# Reading an antibody interface with a family 2 glycosyl transferase

The target is a family 2 glycosyl transferase from Lutibacter, and the sequence used here may be just one domain of the protein.

Target sequence: MKSGIVIVLTNKEEEINTQGIESFLNENREINICFVNNGSTDKTLNVLELLNKKFPKNLSVVNIKNNKGEDAALKVGFRYLLNKKNIIKINFSNHLNLNKMRLFSEISGKLLLNA

The binder is an antibody Fv with a heavy chain (HC) and a light chain (LC), each numbered sequentially rather than by an antibody numbering scheme.

Starting design: VH: QVQLVQSGAEVKKPGSSVKVSCKASGGTYKYHPISWVRQAPGQGLEWMGWIIPFVGNTNYAQKFQGRVIITADESSNTAYMELNSLKSEDTAVYYCAKLPVKPVIKNDDDDDEYESIWGQGTMVTVSS VL: DIVLTQTPLSLPVSLGDQASISCRSSQSLLDDDDDNYLHWYLQKPGQSPKLLIYKVSNRASGVPDRFSGSGSGTDFTLKISRVEAEDLGVYFCSQENEKGIITFGAGTKLELK

Backbone model:
């Protein structure tokens, strides 16, 4: 079952744990992350685009040039996953929380740990 | 607590269309699918499809594919079900409902919630 | 589509009886997470259906503990330990498959002898 996470970020360059996201995606190959950059004025978009280059199949970045509010950003992210990725199980947040992302992954997919 | 209030009964001729409304009040159903279910007189329940109002995405039962159009107006908290090319066998009570479904879109801070909220039903009679 | 077969279609009882209603699915309802999205509803005359049991065995809010659900895979059961007058009506099981398609059983009418 394909599952996805939408994360809406505005001006969060210092909160993007690149190493943590890379570890998460390597451990959770069936999870798709859609980052929505909602009108950031710092380096948030640049950080997200670098992550996207490393994980082009499982990580997507959608850019909204001017902050259009949270609902507009969420609609963009949800529609991307629902329509372009055919993902029907979506969790979302307006902040990056790797612990909650791991919990969502465990609930959503199979764990082959402790076999 | 969400309440679902439906539009009133309708009498239609074969070949025409009907559009039933379902207004939500007293809470949010924004990310949750809203289903349409019908019940012919003396018969069981038949799921027609759902819509997620926030994004407009729909899912339809195969039997109704091509005849049913489910829409939503976010500004009025109202979902709609339009059934085209009506036949006498479409005579039924039509319900909108928030059903206990697998989550499609969920906030990472929220727990899963399983509940059933049904509108009062709308009788649609198709007769010549 | 997954077909749900309820038995019996009519269940005459006396008040105070134990009642048991079966729902059998044409395919296993276990999804990838080993969950069964099988639910039970009661529809009283002139009313909309109301949820009694969700995901096989969980009672919905306000549902008395005389209602219980059990089963897994293809065979599911709703039991009422002591039937009361307010329990009379038509009971439906429902399922949701992995694509979000919902189907209902044909219903079981619980009625007085």

The site has two adjoining parts. A target helix presents Asp71, Leu74, Lys75, Phe78, Arg79, Leu82 and Asn83 to CDR-H1 and CDR-H2. Beside it, a target strand running from Lys89 to Ser93 pairs with the backbone of CDR-H3, while CDR-L1 sits at the rim.

Every structure here is a computed model, and every binding outcome is a prediction drawn from such models. Each candidate is compared with the baseline, meaning the best design so far. Binder residues carry an HC or LC label, and residues without one belong to the target.

## Candidate 1: HC Pro103Leu and HC Asn107Pro

Together, these CDR-H3 edits appear beneficial to predicted binding. HC Pro103 only grazes the target's Ile88 and Lys89, whereas leucine settles against Ile88. At HC 107, proline keeps the asparagine's contact with Phe92 and adds a backbone hydrogen bond to Asn91.

Nearby, HC Val104 and HC Lys106 gain backbone hydrogen bonds, though HC Asp108 loses one. The loop may simply fit the strand better, but neither edit can be credited alone. Both enter the baseline.

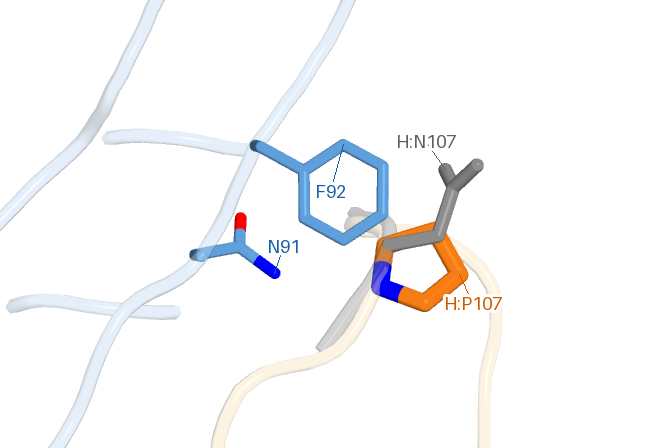
HC Asn107Pro beside target Asn91 and Phe92, with the old side chain in gray, the new one in orange and target residues in blue. These views use one predicted model apiece and draw its polar contacts as dashes; only those that persist from model to model count as bonds in the text.

## Candidate 2: HC Val55Ser

Computationally, the binder carrying HC Val55Ser binds far less favorably than the baseline. This CDR-H2 valine rests against Phe78 and Arg79 on the target helix. Serine keeps the Phe78 contact and the backbone hydrogen bond to Arg79, but no longer nestles against the arginine.

Other binder residues pick up Leu82, while HC Phe54 loses Asp71 and HC Ile105 loses Ile90. A small polar side chain probably covers this largely nonpolar surface poorly. Valine stays.

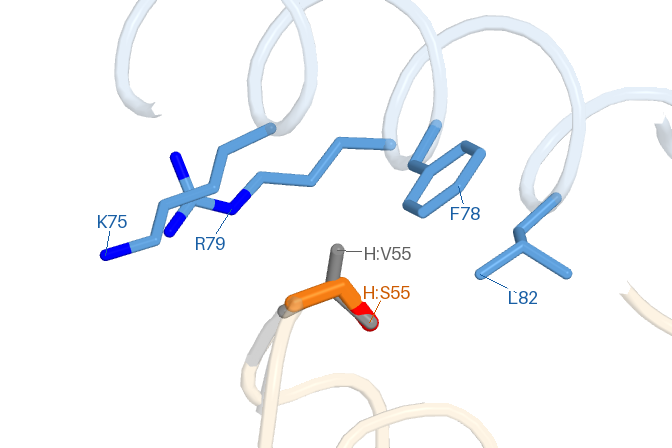
HC Val55Ser with target Lys75, Phe78, Arg79 and Leu82.

## Candidate 3: HC Lys102Ser and HC Lys106Leu

Here's what this pair does in the model: it lowers affinity sharply. HC 102 hardly reaches the target as either lysine or serine, and HC Leu106 keeps the lysine's backbone hydrogen bonds to Ile90, Asn91 and Phe92.

The one contact lost is between HC Ile105 and Ile90, which seems little for so large a drop. Removing two positive charges from an acidic loop might matter, but the contacts don't settle it. Neither edit is kept.

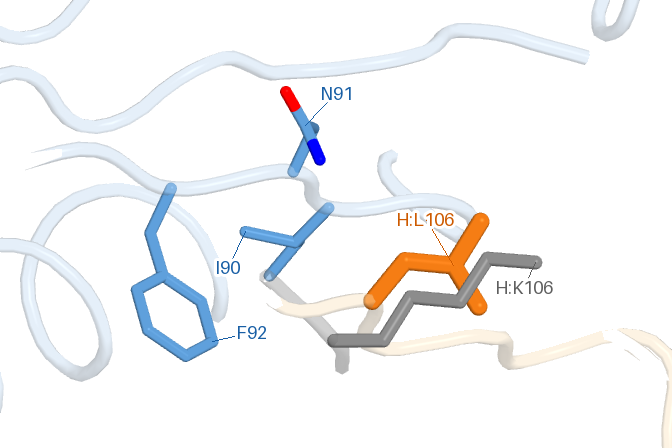
HC Lys106Leu alongside target Ile90, Asn91 and Phe92.

## Candidate 4: HC Phe54Ser and HC Asn57Val

These CDR-H2 edits appear severely detrimental to predicted binding. In the baseline, HC Phe54 lies across Asp71, Leu74, Lys75 and Phe78, and HC Asn57 hydrogen-bonds to Asn83.

The edited binder can't be placed reliably on the target, so there are no new contacts to read. Giving up a nonpolar surface and a hydrogen bond at once may loosen the hold on the helix, though the share of each is unknown. The baseline stands.

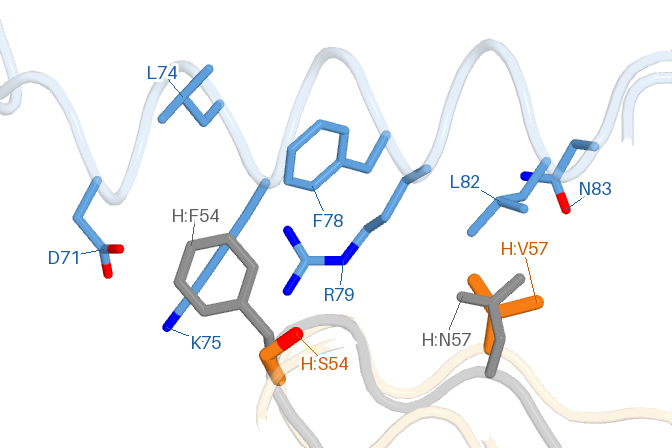
HC Phe54Ser and HC Asn57Val with target Asp71, Leu74, Lys75, Phe78, Arg79, Leu82 and Asn83.

## Candidate 5: HC Tyr31Val

The binder carrying HC Tyr31Val is computed to bind comparably to the baseline. The CDR-H1 tyrosine touches both Phe78 and Phe92, while the shorter valine just brushes Phe78. HC Asp108 also loses its backbone bond to Phe92, and HC Asp109 picks up Phe104.

The tyrosine ring looks dispensable, perhaps because other binder residues also cover both phenylalanines. With no gain, the edit isn't carried forward.

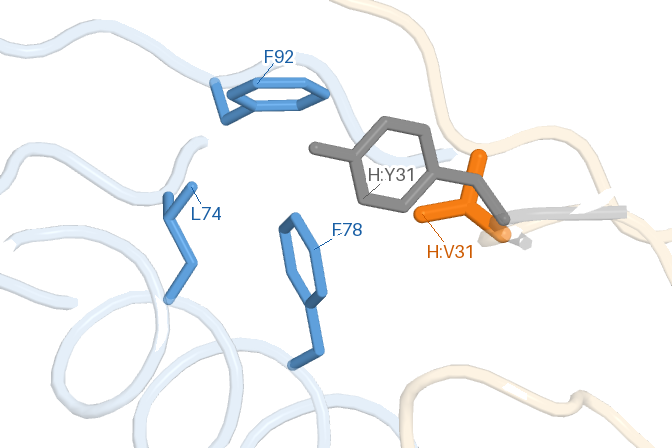
HC Tyr31Val near target Leu74, Phe78 and Phe92.

## Candidate 6: HC Phe54Val

HC Phe54Val leaves predicted affinity about where it was. Valine keeps Lys75 and Phe78 but gives up Asp71 and Leu74, and neighboring HC Val55 gains Leu82. The salt bridge from HC Lys30 to Asp71 disappears, as does an unfavorable approach of HC Glu74 to that same aspartate.

These changes may offset one another, and a smaller nonpolar side chain seems sufficient here. The baseline keeps phenylalanine.

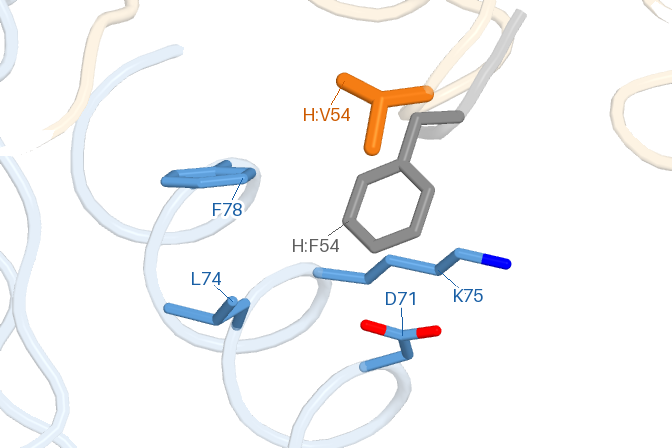
HC Phe54Val with target Asp71, Leu74, Lys75 and Phe78.

## Candidate 7: HC Ile105Leu

HC Ile105Leu appears highly detrimental to binding in the model. This CDR-H3 isoleucine bridges helix and strand, touching Phe78, Ile90 and Phe92. Leucine loses Phe92, as does HC Tyr31, and both HC Lys30 and HC Phe54 let go of Asp71. New contacts with Leu82, Lys89 and Met1 don't compensate.

The two side chains are isomers, so shape is the likely issue. Isoleucine branches next to the backbone, which suits an extended strand and may fit this hollow more closely. It stays.

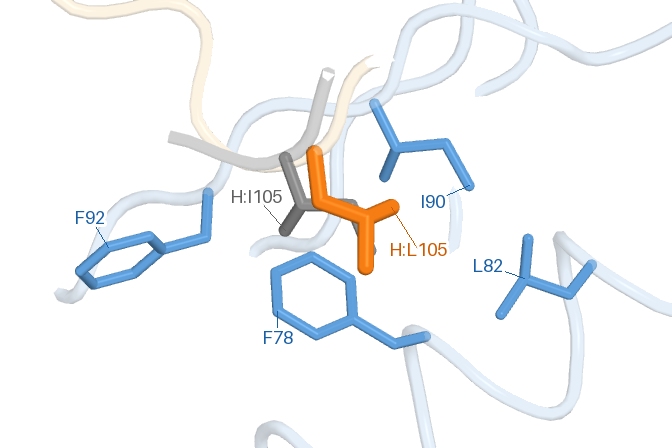
HC Ile105Leu among target Phe78, Leu82, Ile90 and Phe92.

## Candidate 8: HC Lys106Asp

Computationally, HC Lys106Asp compares unfavorably with the baseline. The lysine's backbone bonds to Ile90, Asn91 and Phe92. Aspartate retains only the bond to Ile90, though it still touches Phe92, and HC Pro107 and HC Asp108 lose backbone bonds to the strand too.

Aspartate is generally a poor strand former and adds negative charge to an already acidic loop, either of which could fray the pairing. The edit is dropped.

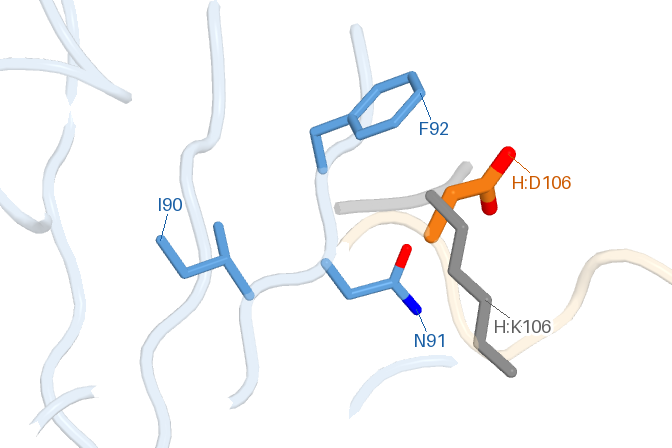
HC Lys106Asp beside target Ile90, Asn91 and Phe92.

## Candidate 9: HC Val104Thr

Here's what HC Val104Thr does: it raises predicted affinity. Both residues make the same backbone hydrogen bonds with Ile88 and Ile90. The only new contact is elsewhere, a hydrogen bond from LC Asp33 to the backbone of Met1.

Threonine keeps valine's strand-friendly branching and may be more comfortable if partly exposed, but the local contacts don't explain the gain. The edit joins the baseline.

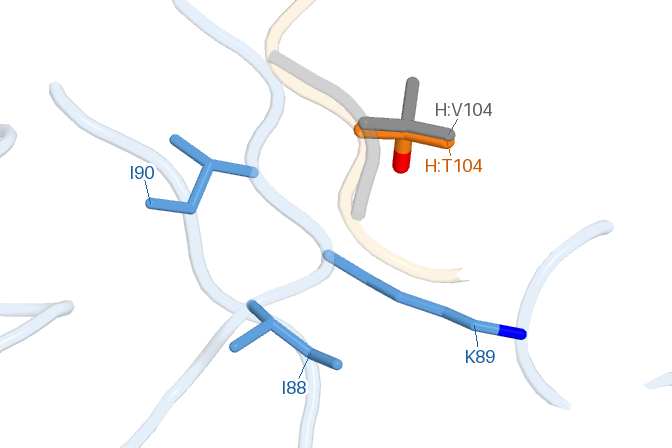
HC Val104Thr with target Ile88, Lys89 and Ile90.

## Candidate 10: HC Tyr31His and HC Phe54Tyr

This combination appears strongly detrimental to predicted binding. HC His31 keeps Phe92 but loses Phe78. HC Tyr54 gains a hydrogen bond to Asp71 but loses Leu74. The HC Lys30 salt bridge, the HC Asn57 bond to Asn83 and the HC Ile105 contact with Ile90 all go as well.

Valine is tolerated at either position, so added polarity around Phe78 may be the trouble, although the edits can't be separated. Neither is kept.

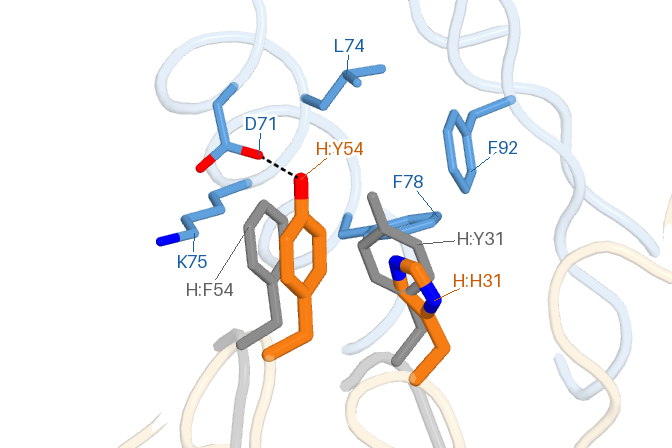
HC Phe54Tyr and HC Tyr31His with target Asp71, Leu74, Lys75, Phe78 and Phe92.

## Candidate 11: HC Thr104Ile and LC Asp33Arg

The binder carrying both edits is modeled as binding less favorably than the baseline. HC Ile104 preserves the backbone bonds to Ile88 and Ile90. In CDR-L1, arginine abandons the aspartate's hydrogen bond and contact with Met1 and lies against Leu111 and Leu112 instead. HC Asn57 also loses Asn83.

Reversing a charge near the target's Lys89 could be costly, as could losing the threonine hydroxyl. The baseline is unchanged.

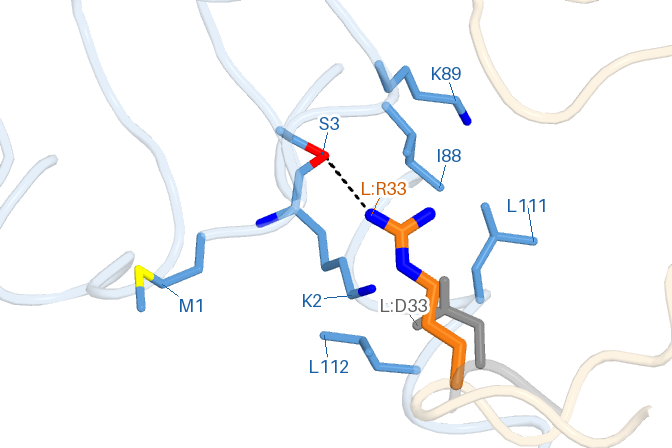
LC Asp33Arg with target Met1, Lys2, Ser3, Ile88, Lys89, Leu111 and Leu112.

## Candidate 12: LC Asp32Glu

In the model, LC Asp32Glu keeps affinity essentially unchanged. Neither residue makes a lasting contact with the target, and both carry the same charge, so the extra length probably has little to act on. Aspartate remains.

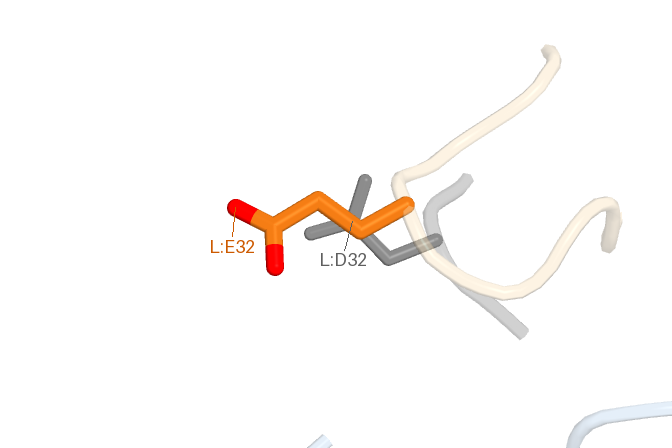
LC Asp32Glu, with no target residue close enough to be drawn.

## Candidate 13: HC Asp108Met

HC Asp108Met appears beneficial to predicted binding. The CDR-H3 aspartate touches and hydrogen-bonds to Ser93. Methionine gives up that bond, keeps the backbone pairing with Phe92, and reaches across Ile5, Asn91, Ser93, Lys100 and Met101. Meanwhile, HC Lys106 trades its hydrogen bond to Asn91 for close contact.

A long, flexible, nonpolar side chain seems to fill space that aspartate leaves open, without the cost of burying a charge. The edit enters the baseline.

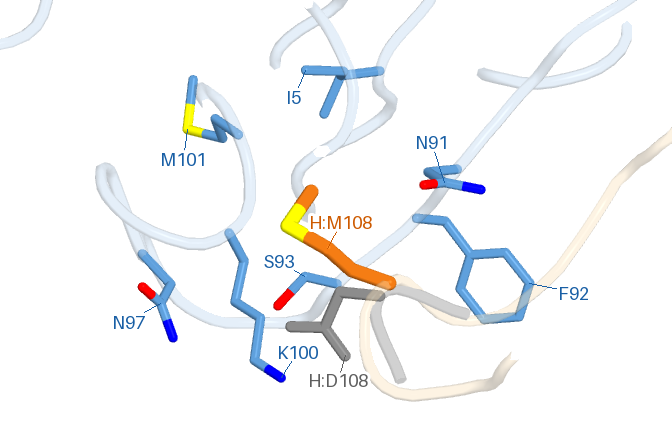
HC Asp108Met among target Ile5, Asn91, Phe92, Ser93, Asn97, Lys100 and Met101.

## Candidate 14: HC Ile105Trp and HC Pro107Ala

Computationally, this pair binds far less favorably than the baseline. HC Trp105 keeps all of isoleucine's partners and adds Leu74, while HC Ala107 touches Phe92 as proline does.

However, HC Tyr31 and HC Phe54 both lose Phe78, and HC Met108 loses Ile5, despite a new salt bridge from HC Asp109 to Lys100. The bulky ring may crowd its neighbors out, consistent with a shape-sensitive position, though the alanine could contribute. Both edits are dropped.

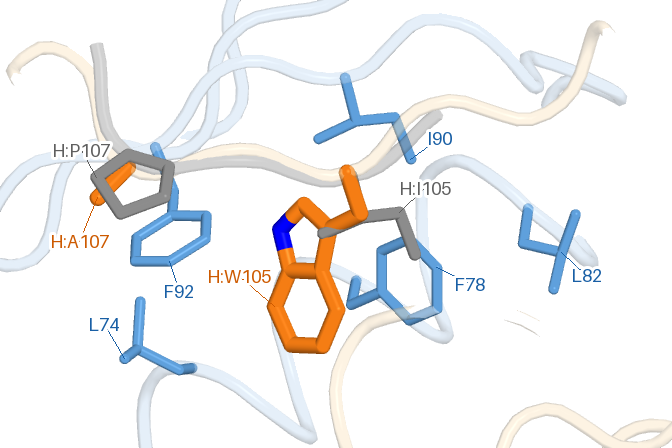
HC Ile105Trp and HC Pro107Ala with target Leu74, Phe78, Leu82, Ile90 and Phe92.

## Candidate 15: HC Lys30Asn and LC Asp31Leu

Here's what these edits do to predicted affinity: very little. HC Asn30 loses the lysine's salt bridge to Asp71, and LC Leu31 loses the aspartate's faint contact with Met1. LC Asp33 also releases Met1.

These rim contacts appear to be worth little, perhaps because water competes for exposed polar groups. The baseline stays as it is.

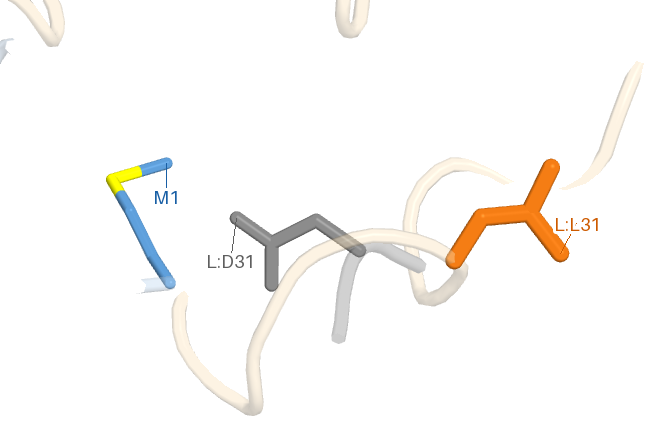
LC Asp31Leu near target Met1.

## Candidate 16: HC Lys102Val and HC Pro107Arg

This pair appears inconsequential for predicted binding. HC Val102 keeps the backbone hydrogen bond that lysine now makes to Lys89 and adds contact with Ile88. HC Arg107 stays against Phe92 and forms a salt bridge with Glu70.

In exchange, HC Lys106 loses contact with Asn91, and LC Asp33 sits less closely against Met1. Gains and losses may cancel, and neither edit is adopted.

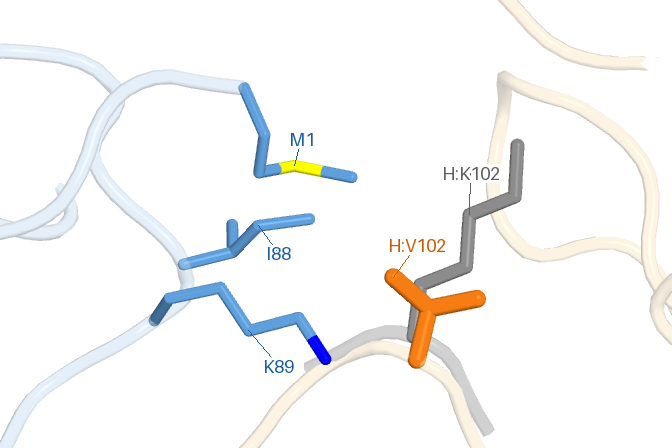
HC Lys102Val with target Met1, Ile88 and Lys89.

## The final design

The best design overall is candidate 13, which carries HC Pro103Leu, HC Val104Thr, HC Asn107Pro and HC Asp108Met, all in CDR-H3. It is predicted to bind far better than the start, and its interface is modeled with confidence.

Final design: VH: QVQLVQSGAEVKKPGSSVKVSCKASGGTYKYHPISWVRQAPGQGLEWMGWIIPFVGNTNYAQKFQGRVIITADESSNTAYMELNSLKSEDTAVYYCAKLPVKLTIKPMDDDDEYESIWGQGTMVTVSS VL: DIVLTQTPLSLPVSLGDQASISCRSSQSLLDDDDDNYLHWYLQKPGQSPKLLIYKVSNRASGVPDRFSGSGSGTDFTLKISRVEAEDLGVYFCSQENEKGIITFGAGTKLELK

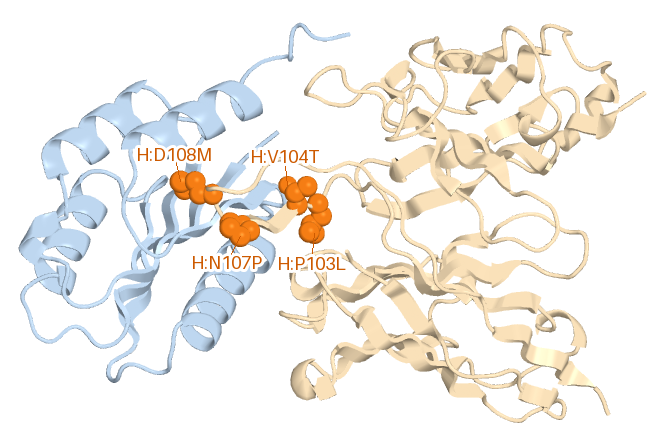
The whole final complex, with the target in pale blue, the binder in pale orange and the side chains that differ from the start as orange spheres.

## What this target wants

The predictions favor a CDR-H3 that pairs its backbone with the target from Ile88 to Phe92 and sets well-fitted nonpolar side chains alongside. That means isoleucine at HC 105, between Phe78, Ile90 and Phe92, and methionine at HC 108, reaching toward Ile5 and Met101. Threonine is preferred at HC 104 and lysine at HC 106. Leucine at HC 103 and proline at HC 107 are supported as a pair.

On the helix, the models favor nonpolar cover for Phe78, with valine at HC 55 and phenylalanine or valine at HC 54. HC Asn57 supplies a hydrogen bond to Asn83, though its value is never tested alone. HC 30, HC 31, LC 31 and LC 32 look more forgiving.

The predictions argue against serine at HC 55, leucine at HC 105 and aspartate at HC 106. Polar residues at HC 54, tryptophan at HC 105 and arginine at LC 33 are also suspect, though each is seen only alongside another edit. Exposed salt bridges seem a lower priority than an intact strand pairing and a close fit around Phe78, Ile90 and Phe92.